# Minibinder variants against an Actinomycetes glyoxalase

Target, glyoxalase from Actinomycetes: MIQPISYVELNSPDLDATSSFLSAAFGWRPQPFAAPDYLVAAHGDAAGVDTGIMPSRDGQPRAIPVIRVEEMAAAIERVRRHGGTVVVEPFTITGVGQGCYITDPAGLLIGLHAYDAAA

Starting binder: NDNRLKLVEDPEIEQLAPGRFIVRFLDRDGEPREVIFELNPGDSVKEFSVQLFRKKTYVNLWVQDGDEKAFVYVVFNKNGKVTAIERYEQ

The two are predicted to dock like this:
């Protein structure tokens, strides 16, 4: 079963500039989610994936693809078995599930999400 | 798809008493919902938005009390009860 990209995170050195640009150019409607400086553009019925917009911690702009995995511990085992590295150990995203950051063998930064079971 | 965030269209807010507010909106199935919450008695709401994820409701509020401005984030569970209120002064 393919585990798809389900989300993208944009790390911006200027959150307001990036948010305003995406709104003006592409009709995005970023809104805070869980914190005032963590924005999500929910695309509604449009094709594609929801996208987070957050401050870059090191000042470097980047786009991080996030892969939805079925179960986090199993996904991390496969990551390690195939030459990847966990760079941020799993953390809880309250109300959503777990997040994690890895690099592939070439150093490509990738996020992982495992969603909690739906009630 | 409730694994995606939904920005609610045309939500409504009403102040019931000092610091007490009700937000009314349509959920993913088009059913009317309302949530009630308490803020500081002097808060006035200048802007708000409602987002849905899974069975939870998330309300963002930009409030003002005199010259003081704040962002408030309120989370509601599937039964419409407040589970978190977080306040960030500007």
């Amino acid at each position: 079963m393919i585990q798809p990209i389900s989300y993208v995170e944009l790390n911006s050195p200027d959150l307001d500039a990036t948010s305003s640009f995406l709104s003006a150019a592409f009709g995005w409607r970023p809104q805070p989610f869980a914190a005032p400086d963590y924005l999500v553009a929910a695309h509604g019925d449009a094709a594609g994936v929801d996208t987070g917009i957050m401050p870059s911690r090191d000042g470097q702009p980047r786009a991080i693809p996030v892969i939805r995995v079925e179960e986090m511990a199993a996904a991390i085992e496969r990551v390690r078995r195939h030459g990847g590295t966990v760079v941020v150990e799993p953390f809880t995203i309250t109300g959503v599930g777990q997040g994690c950051y890895i690099t592939d063998p070439a150093g490509l930064l990738i996020g992982l999400h495992a969603y909690d079971a739906a009630a | 798809n409730d694994n995606r965030l939904k920005l609610v269209e045309d939500p409504e807010i009403e102040q019931l008493a000092p610091g007490r507010f009700i937000v009314r909106f349509l959920d993913r199935d088009g059913e009317p919902r309302e949530v009630i919450f308490e803020l500081n008695p002097g808060d006035s709401v200048k802007e708000f938005s409602v987002q849905l994820f899974r069975k939870k409701t998330y309300v963002n509020l930009w409030v003002q009390d005199g010259d003081e401005k704040a962002f408030v984030y309120v989370v509601f569970n599937k039964n419409g009860k407040v589970t978190a209120i977080e306040r960030y002064e500007q």

All structures and effects of sequence changes described here were inferred from computational predictions, not measured.

## Gln51 to Asn, Tyr58 to Phe, Asn60 to Arg

Together, these strand changes were predicted to destabilize the complex. The shorter Asn51 lay against target Phe33 but lost glutamine's contact with target Gln31 and its hydrogen bond to the target Pro32 backbone. Phe58 reached target Gly95 and Val96, and Arg60 kept a bond to Pro32. No change could be blamed individually, and the starting binder remained the working design.

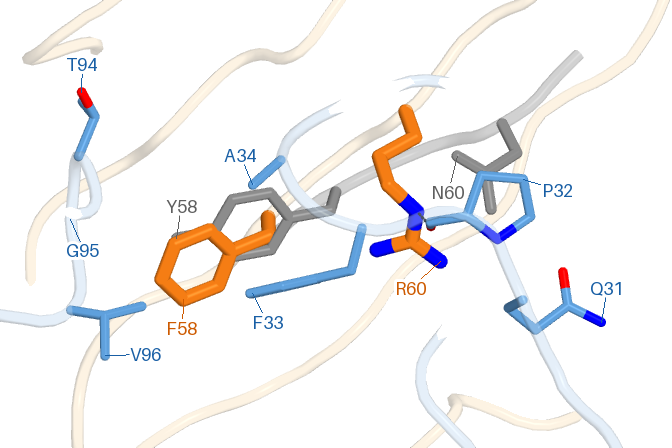
Tyr58 to Phe and Asn60 to Arg near target Pro32, Phe33 and Val96, with old side chains gray, new ones orange and target residues blue. Here and below, any dashes link polar atoms that lie close in one sampled model; the text counts only contacts that most of the models share.

## Tyr58 to Arg

The modelled interface deteriorated sharply. Tyr58 had rested against target Phe33, and with arginine there the binder could not be placed reliably. A flexible, charged side chain was probably a poor partner for that nonpolar ring.

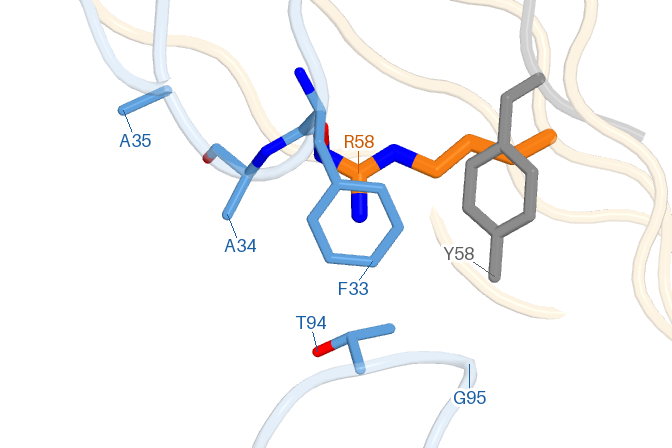
Tyr58 to Arg beside target Phe33, Ala34 and Gly95.

## Tyr73 to Arg

The predicted effect was strongly negative. From its strand, Tyr73 had covered target Phe33 and Ala34 and hydrogen-bonded to the Ala34 backbone. The arginine variant had no dependable binding arrangement, suggesting that this target loop favored a flat ring over a charged chain.

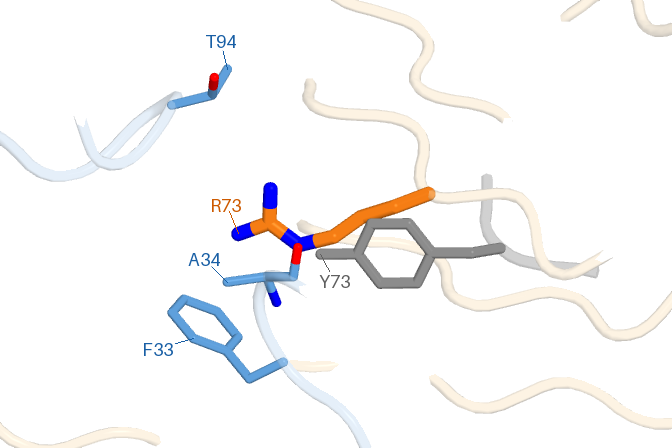
Tyr73 to Arg beside target Phe33, Ala34 and Thr94.

## Glu9 to Thr, Asn60 to Thr, Tyr73 to Lys

This variant was predicted to destabilize the complex. In a binder loop, Thr9 gave up the salt bridge to target Arg29. Thr60 and Lys73 only grazed the target's Pro32 to Ala34 stretch, where their predecessors had made backbone hydrogen bonds. Any of these losses could have contributed.

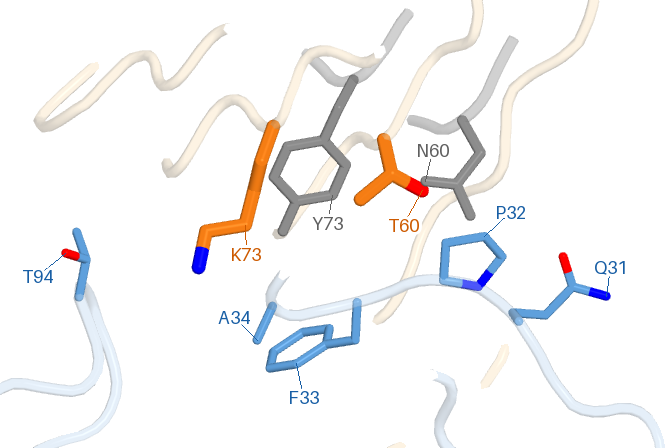
Tyr73 to Lys and Asn60 to Thr near target Pro32, Phe33 and Ala34.

## Arg4 to Lys, Glu47 to Lys, Lys55 to Gly

The modelled interface improved, and this variant became the working design. Lys4, in the binder's N-terminal loop, traded arginine's salt bridge with target Asp50 for simple packing. It kept the hydrogen bond to the target Gly48 backbone and added bonds to the backbone of target Gly44 and Ala46, plausibly because exposed carbonyls suit lysine's amino group.

Neither Lys47, on a strand, nor Gly55, in a loop, touched the target consistently, although indirect effects were possible. In this model, binder Tyr73 bonded to the backbone of target Thr94 instead of Ala34.

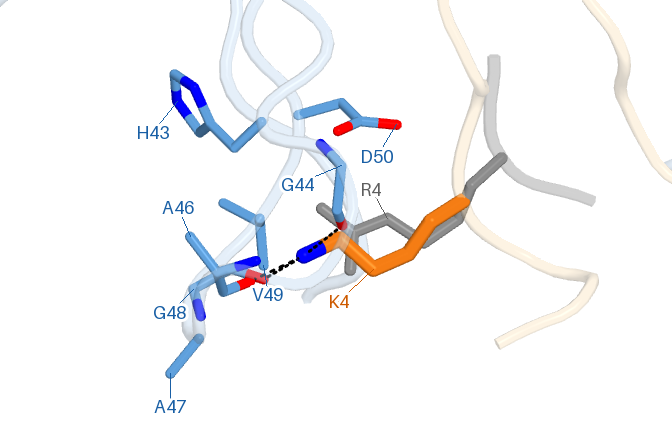
Arg4 to Lys beside target Gly44, Ala46, Gly48 and Asp50.

## Phe71 to Trp, Tyr73 to Gln

Changing these neighbors on one strand had a large negative predicted effect. Trp71 kept phenylalanine's contacts with target Pro32, Ala35 and Pro36 and added Ala34. Gln73, however, lost the bond to target Thr94 and scarcely met the surface, while binder Asn60 lost its bonds to the target backbone. The larger ring apparently could not compensate.

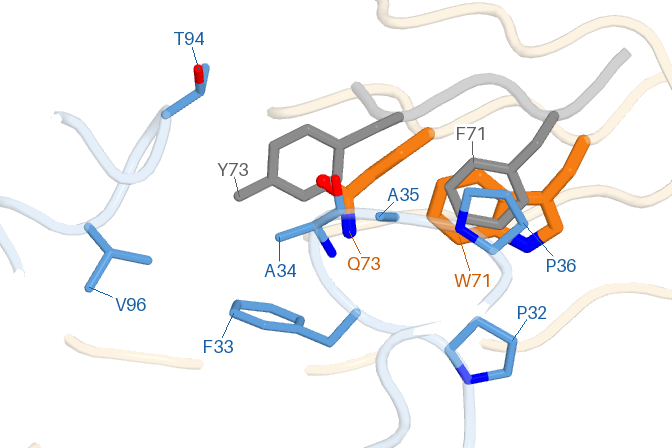
Phe71 to Trp and Tyr73 to Gln near target Pro32, Ala34, Pro36 and Thr94.

## Tyr73 to Leu

Leucine was predicted to destabilize the complex severely. It still touched target Ala34 but did not reach Thr94, and binder Asn60 and Phe71 lost interactions with target Pro32. Hydrophobicity alone seemed insufficient at this position.

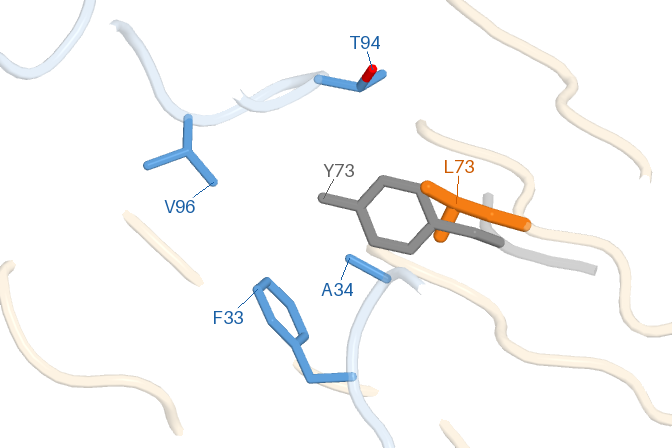
Tyr73 to Leu beside target Phe33, Ala34 and Thr94.

## Tyr73 to Phe

With phenylalanine, the modelled interface deteriorated, though less than with leucine. The ring lay against target Phe33 and Ala34 but, lacking a hydroxyl, could not bond to the target Thr94 backbone. Both ring and hydroxyl therefore appeared useful.

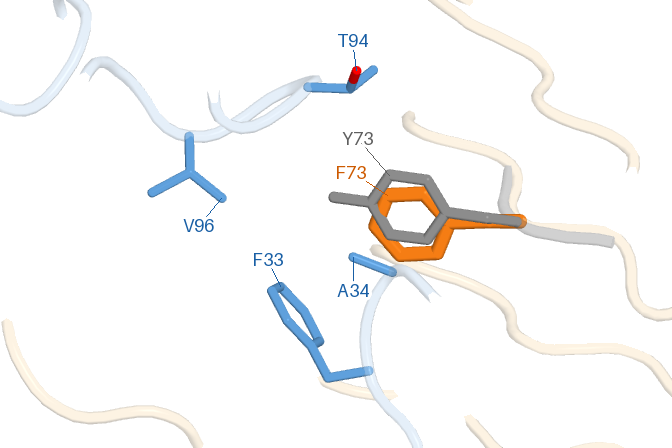
Tyr73 to Phe beside target Phe33, Ala34 and Thr94.

## Tyr58 to Phe, Val74 to Ile

The pair was predicted to stabilize the complex and was carried into the working design. Phe58 retained the packing against target Phe33, Gly95 and Val96, losing only tyrosine's hydrogen bond to the Gly95 backbone. Strand residue 74 had no lasting target contact before or after.

Nearby, binder Val75 met target Thr94, and binder Lys56 formed a salt bridge with target Asp116. These shifts may have helped, but neither change could be credited alone.

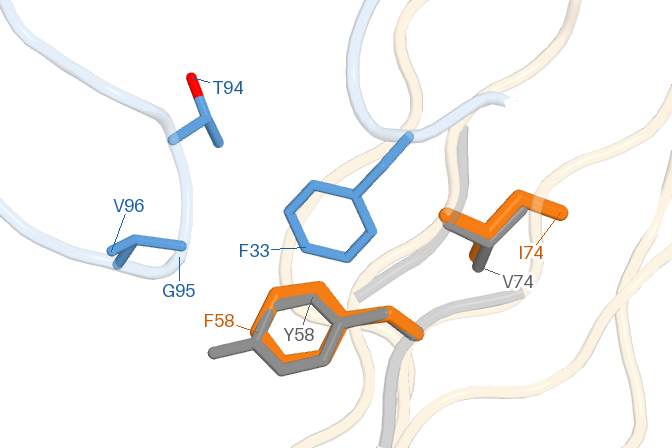
Tyr58 to Phe and Val74 to Ile, shown with target Phe33, Thr94, Gly95 and Val96.

## Lys56 to Pro, Phe71 to Gln

The modelled interface deteriorated markedly. Pro56 lost both the hydrogen bond to target Gly95 and the salt bridge to target Asp116, and proline may also have distorted its strand. Gln71 kept target Pro36 but let go of Pro32 and Ala35, a nonpolar patch probably better served by a ring.

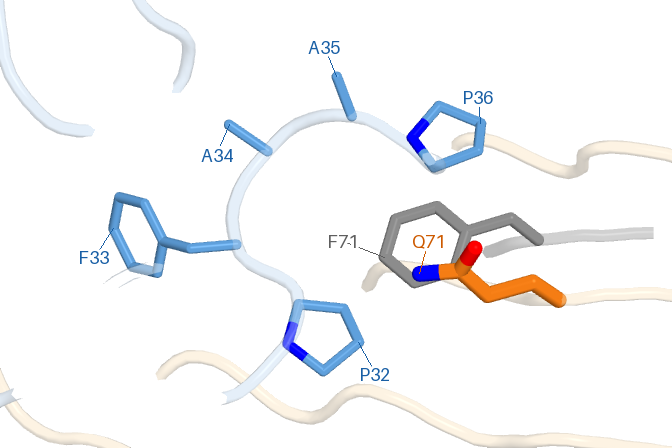
Phe71 to Gln beside target Pro32, Ala35 and Pro36.

## Glu9 to Gln, Gln51 to Met, Tyr73 to Ile

Here the predicted effect was heavily negative. Met51 added target Gln31 to the existing Phe33 contact, but neutral Gln9 could not form the salt bridge with target Arg29, and Ile73 lost target Thr94. Binder Asn60 also shed contacts with the target's Pro32 to Ala34 stretch. These losses obscured any effect of methionine.

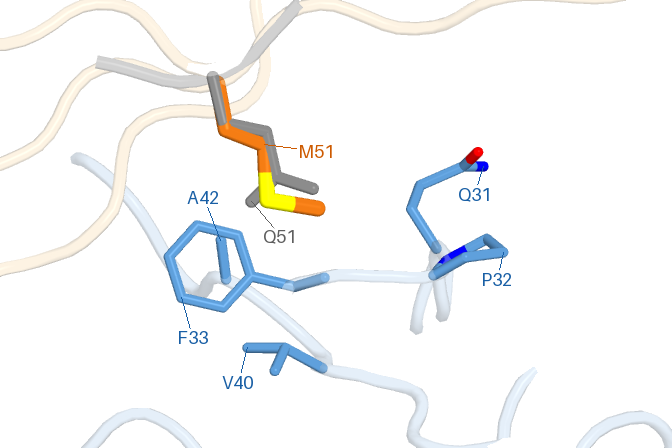
Gln51 to Met beside target Gln31, Pro32 and Phe33.

## Leu7 to Phe

This loop change was predicted to destabilize the complex. Phe7 kept target Gln31 but exchanged Arg29 for Ala42, and binder Lys4 lost its bond to target Gly44. The bulkier ring may have nudged the binder's loop out of position.

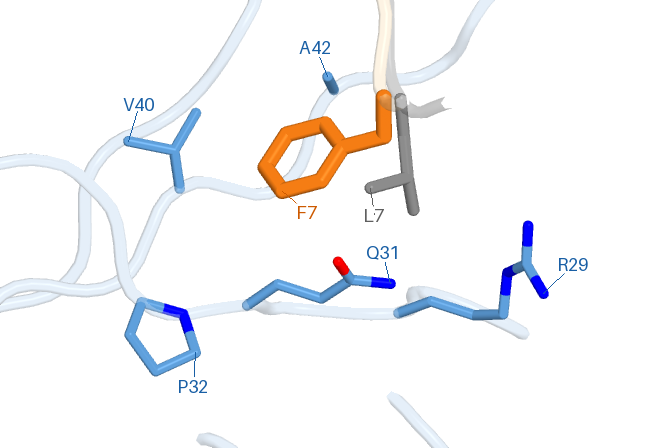
Leu7 to Phe beside target Arg29, Gln31 and Ala42.

## Gln51 to Phe

Phenylalanine improved the modelled interface and joined the working design. Glutamine had touched only target Phe33, whereas the ring also reached target Gln31, Val40 and Ala42. It probably filled a largely nonpolar patch that the amide had left poorly covered.

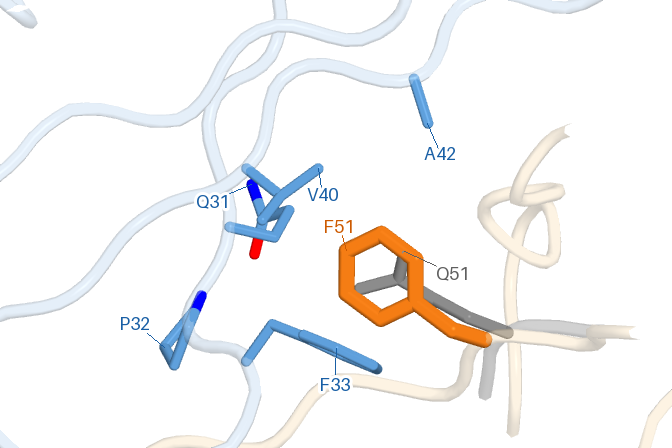
Gln51 to Phe beside target Gln31, Phe33, Val40 and Ala42.

## Leu7 to Glu, Phe58 to Ser, Tyr88 to Ile

The combination was predicted to destabilize the complex greatly. Glu7 formed a salt bridge with target Arg29, but binder Glu9 lost its own. Ile88, on the last strand, preserved the contact with target Pro36. The small Ser58 lost target Gly95 and Val96 and hardly reached Phe33, making it a likely, though unisolated, cause.

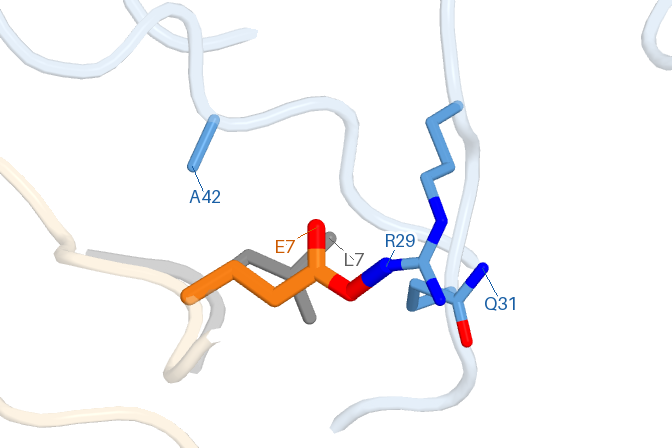
Leu7 to Glu beside target Arg29, Gln31 and Ala42.

## Asn3 to Leu, Lys4 to Phe, Leu5 to Tyr

The predicted effect was essentially neutral, and the working design was retained. Leu3 touched target Arg68 as well as Tyr115. Phe4 replaced lysine's hydrogen bonds with packing against target Gly44 and Asp45. Tyr5 lost target Val40 but kept Phe33 and its own backbone bond to target Asp50. Gains and losses in this loop may have cancelled.

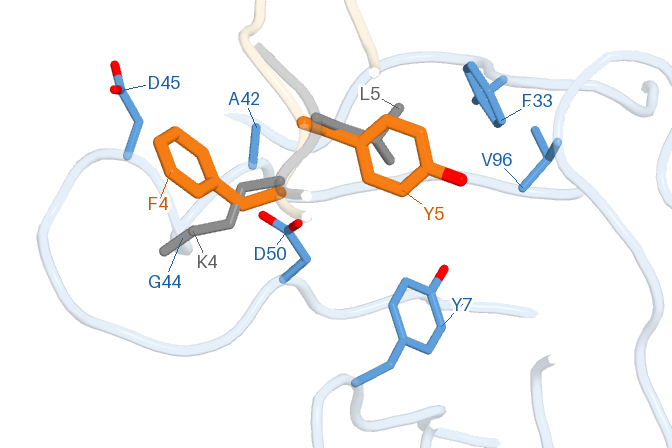
Leu5 to Tyr and Lys4 to Phe near target Phe33, Gly44, Asp45 and Asp50.

## Tyr73 to Ile

On its own, isoleucine made the modelled interface deteriorate. Like leucine, it kept target Ala34 but lost the packing and hydrogen bond at Thr94, presumably because a short aliphatic side chain could not span both target loops.

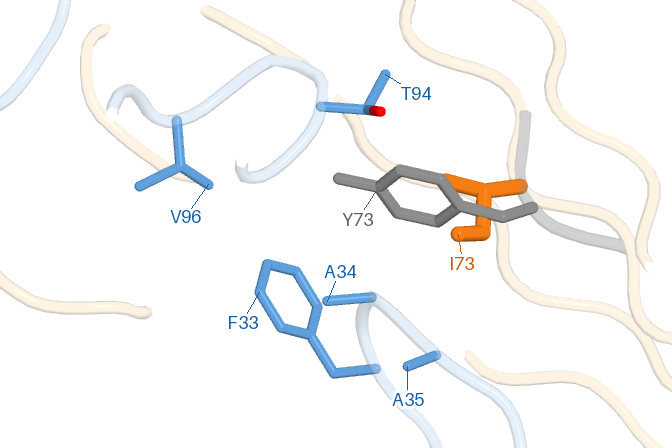
Tyr73 to Ile beside target Phe33, Ala34 and Thr94.

## Phe71 to Trp, Tyr73 to Gln, Tyr88 to Trp

These changes had a negative predicted effect. The tryptophans spread further over the target's Pro32 to Pro36 loop, and Gln73 bonded to the target Ala34 backbone. However, position 73 lost target Thr94, binder Phe51 lost target Val40, and binder Lys47 and Ser49 left target Pro32. Extra bulk on one side may have loosened the fit elsewhere.

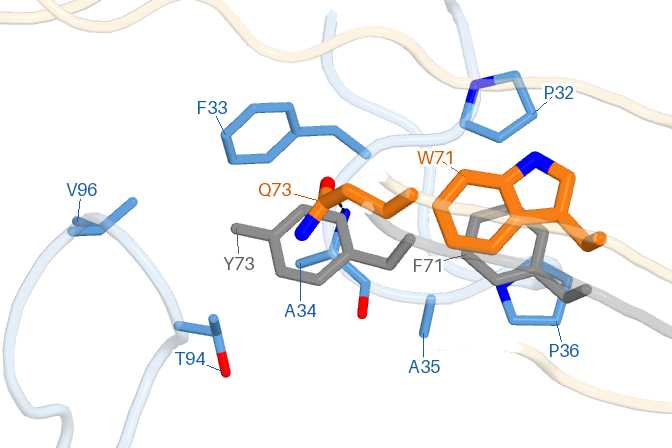
Phe71 to Trp and Tyr73 to Gln near target Phe33, Ala34, Pro36 and Thr94.

## Asn3 to Trp, Phe58 to Tyr

The modelled interface was about unchanged, and neither change was kept. Trp3 added a contact with target Arg68. Tyr58 restored the hydrogen bond to target Gly95 with the same packing partners, while binder Phe53 lost target Val96. Either ring appeared acceptable at position 58, although the accompanying change blurred the comparison.

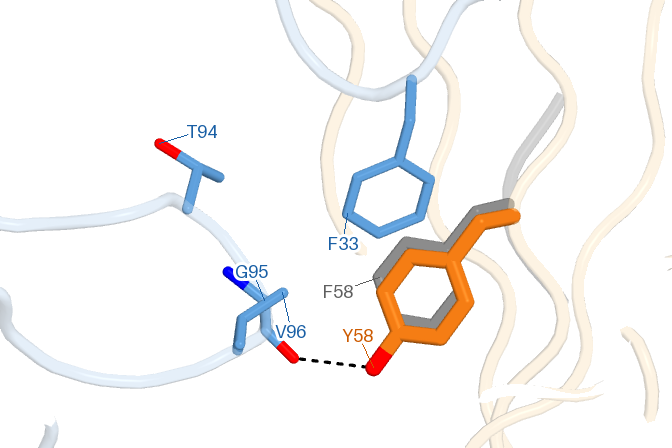
Phe58 to Tyr beside target Phe33, Gly95 and Val96.

## Phe51 to Tyr, Phe53 to Tyr

Adding these hydroxyls was predicted to destabilize the complex, so both phenylalanines stayed. Tyr51 kept its packing and bonded to the backbone of target Gln31 and Val40, while Tyr53 still lay against target Val96 and Tyr115. Binder Arg54 lost its bond to target Asp116, and binder Val75 lost target Gly95. The contacts did not clearly explain the outcome, though burying polar groups may have carried a cost.

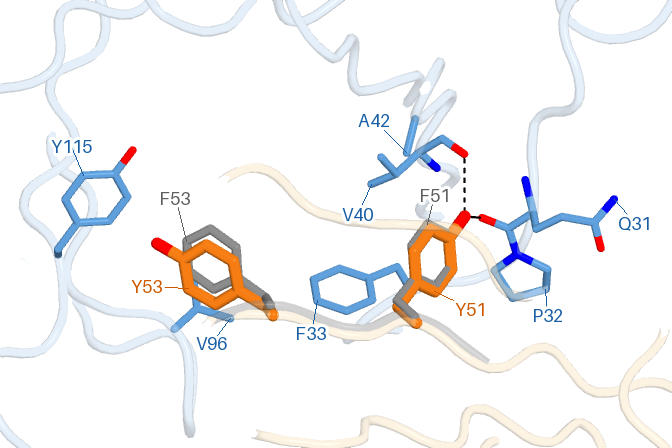
Phe51 to Tyr and Phe53 to Tyr near target Gln31, Val40, Val96 and Tyr115.

## Final design

The best design carried Arg4 to Lys, Glu47 to Lys, Gln51 to Phe, Lys55 to Gly, Tyr58 to Phe and Val74 to Ile. Its modelled interface was confidently predicted and greatly improved over the start.

Final sequence: NDNKLKLVEDPEIEQLAPGRFIVRFLDRDGEPREVIFELNPGDSVKKFSVFLFRGKTFVNLWVQDGDEKAFVYIVFNKNGKVTAIERYEQ

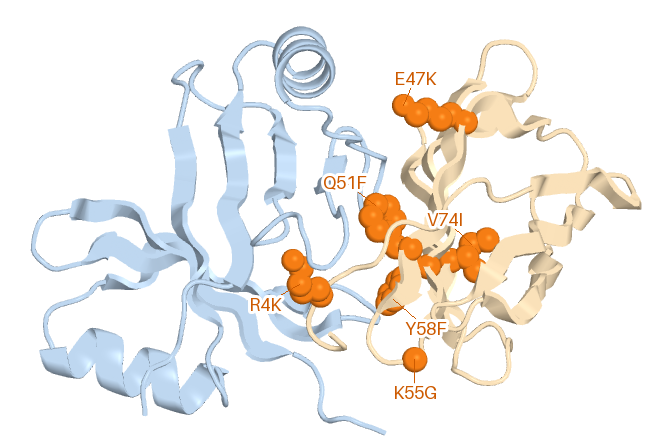
The final complex, with the target pale blue, the binder pale orange and side chains differing from the start as orange spheres.

## What the predictions favored

The predictions favored aromatic rings on the binder's strands, gathered around the target's Pro32 to Pro36 loop. Single changes supported phenylalanine at 51, against target Phe33, Val40 and Ala42, and tyrosine at 73, linking target Ala34 to the Thr94 backbone. Position 58 suited phenylalanine or tyrosine against target Phe33, Gly95 and Val96. Phe71, over the target's prolines, and Asn60, bonded to that loop's backbone, completed the center, though they were only changed in combinations.

At the edges, the favored design kept Leu7 and Glu9 by target Arg29, Lys4 by the target's Gly44 to Gly48 backbone, and Lys56 at target Gly95. Positions 3 to 5 tolerated a combined switch to hydrophobic side chains without predicted gain.

The predictions argued against any tested replacement of Tyr73, arginine at 58 and phenylalanine at 7. Combinations with serine at 58, proline at 56, glutamine or tryptophan at 71, or tyrosines at 51 and 53 were also disfavored.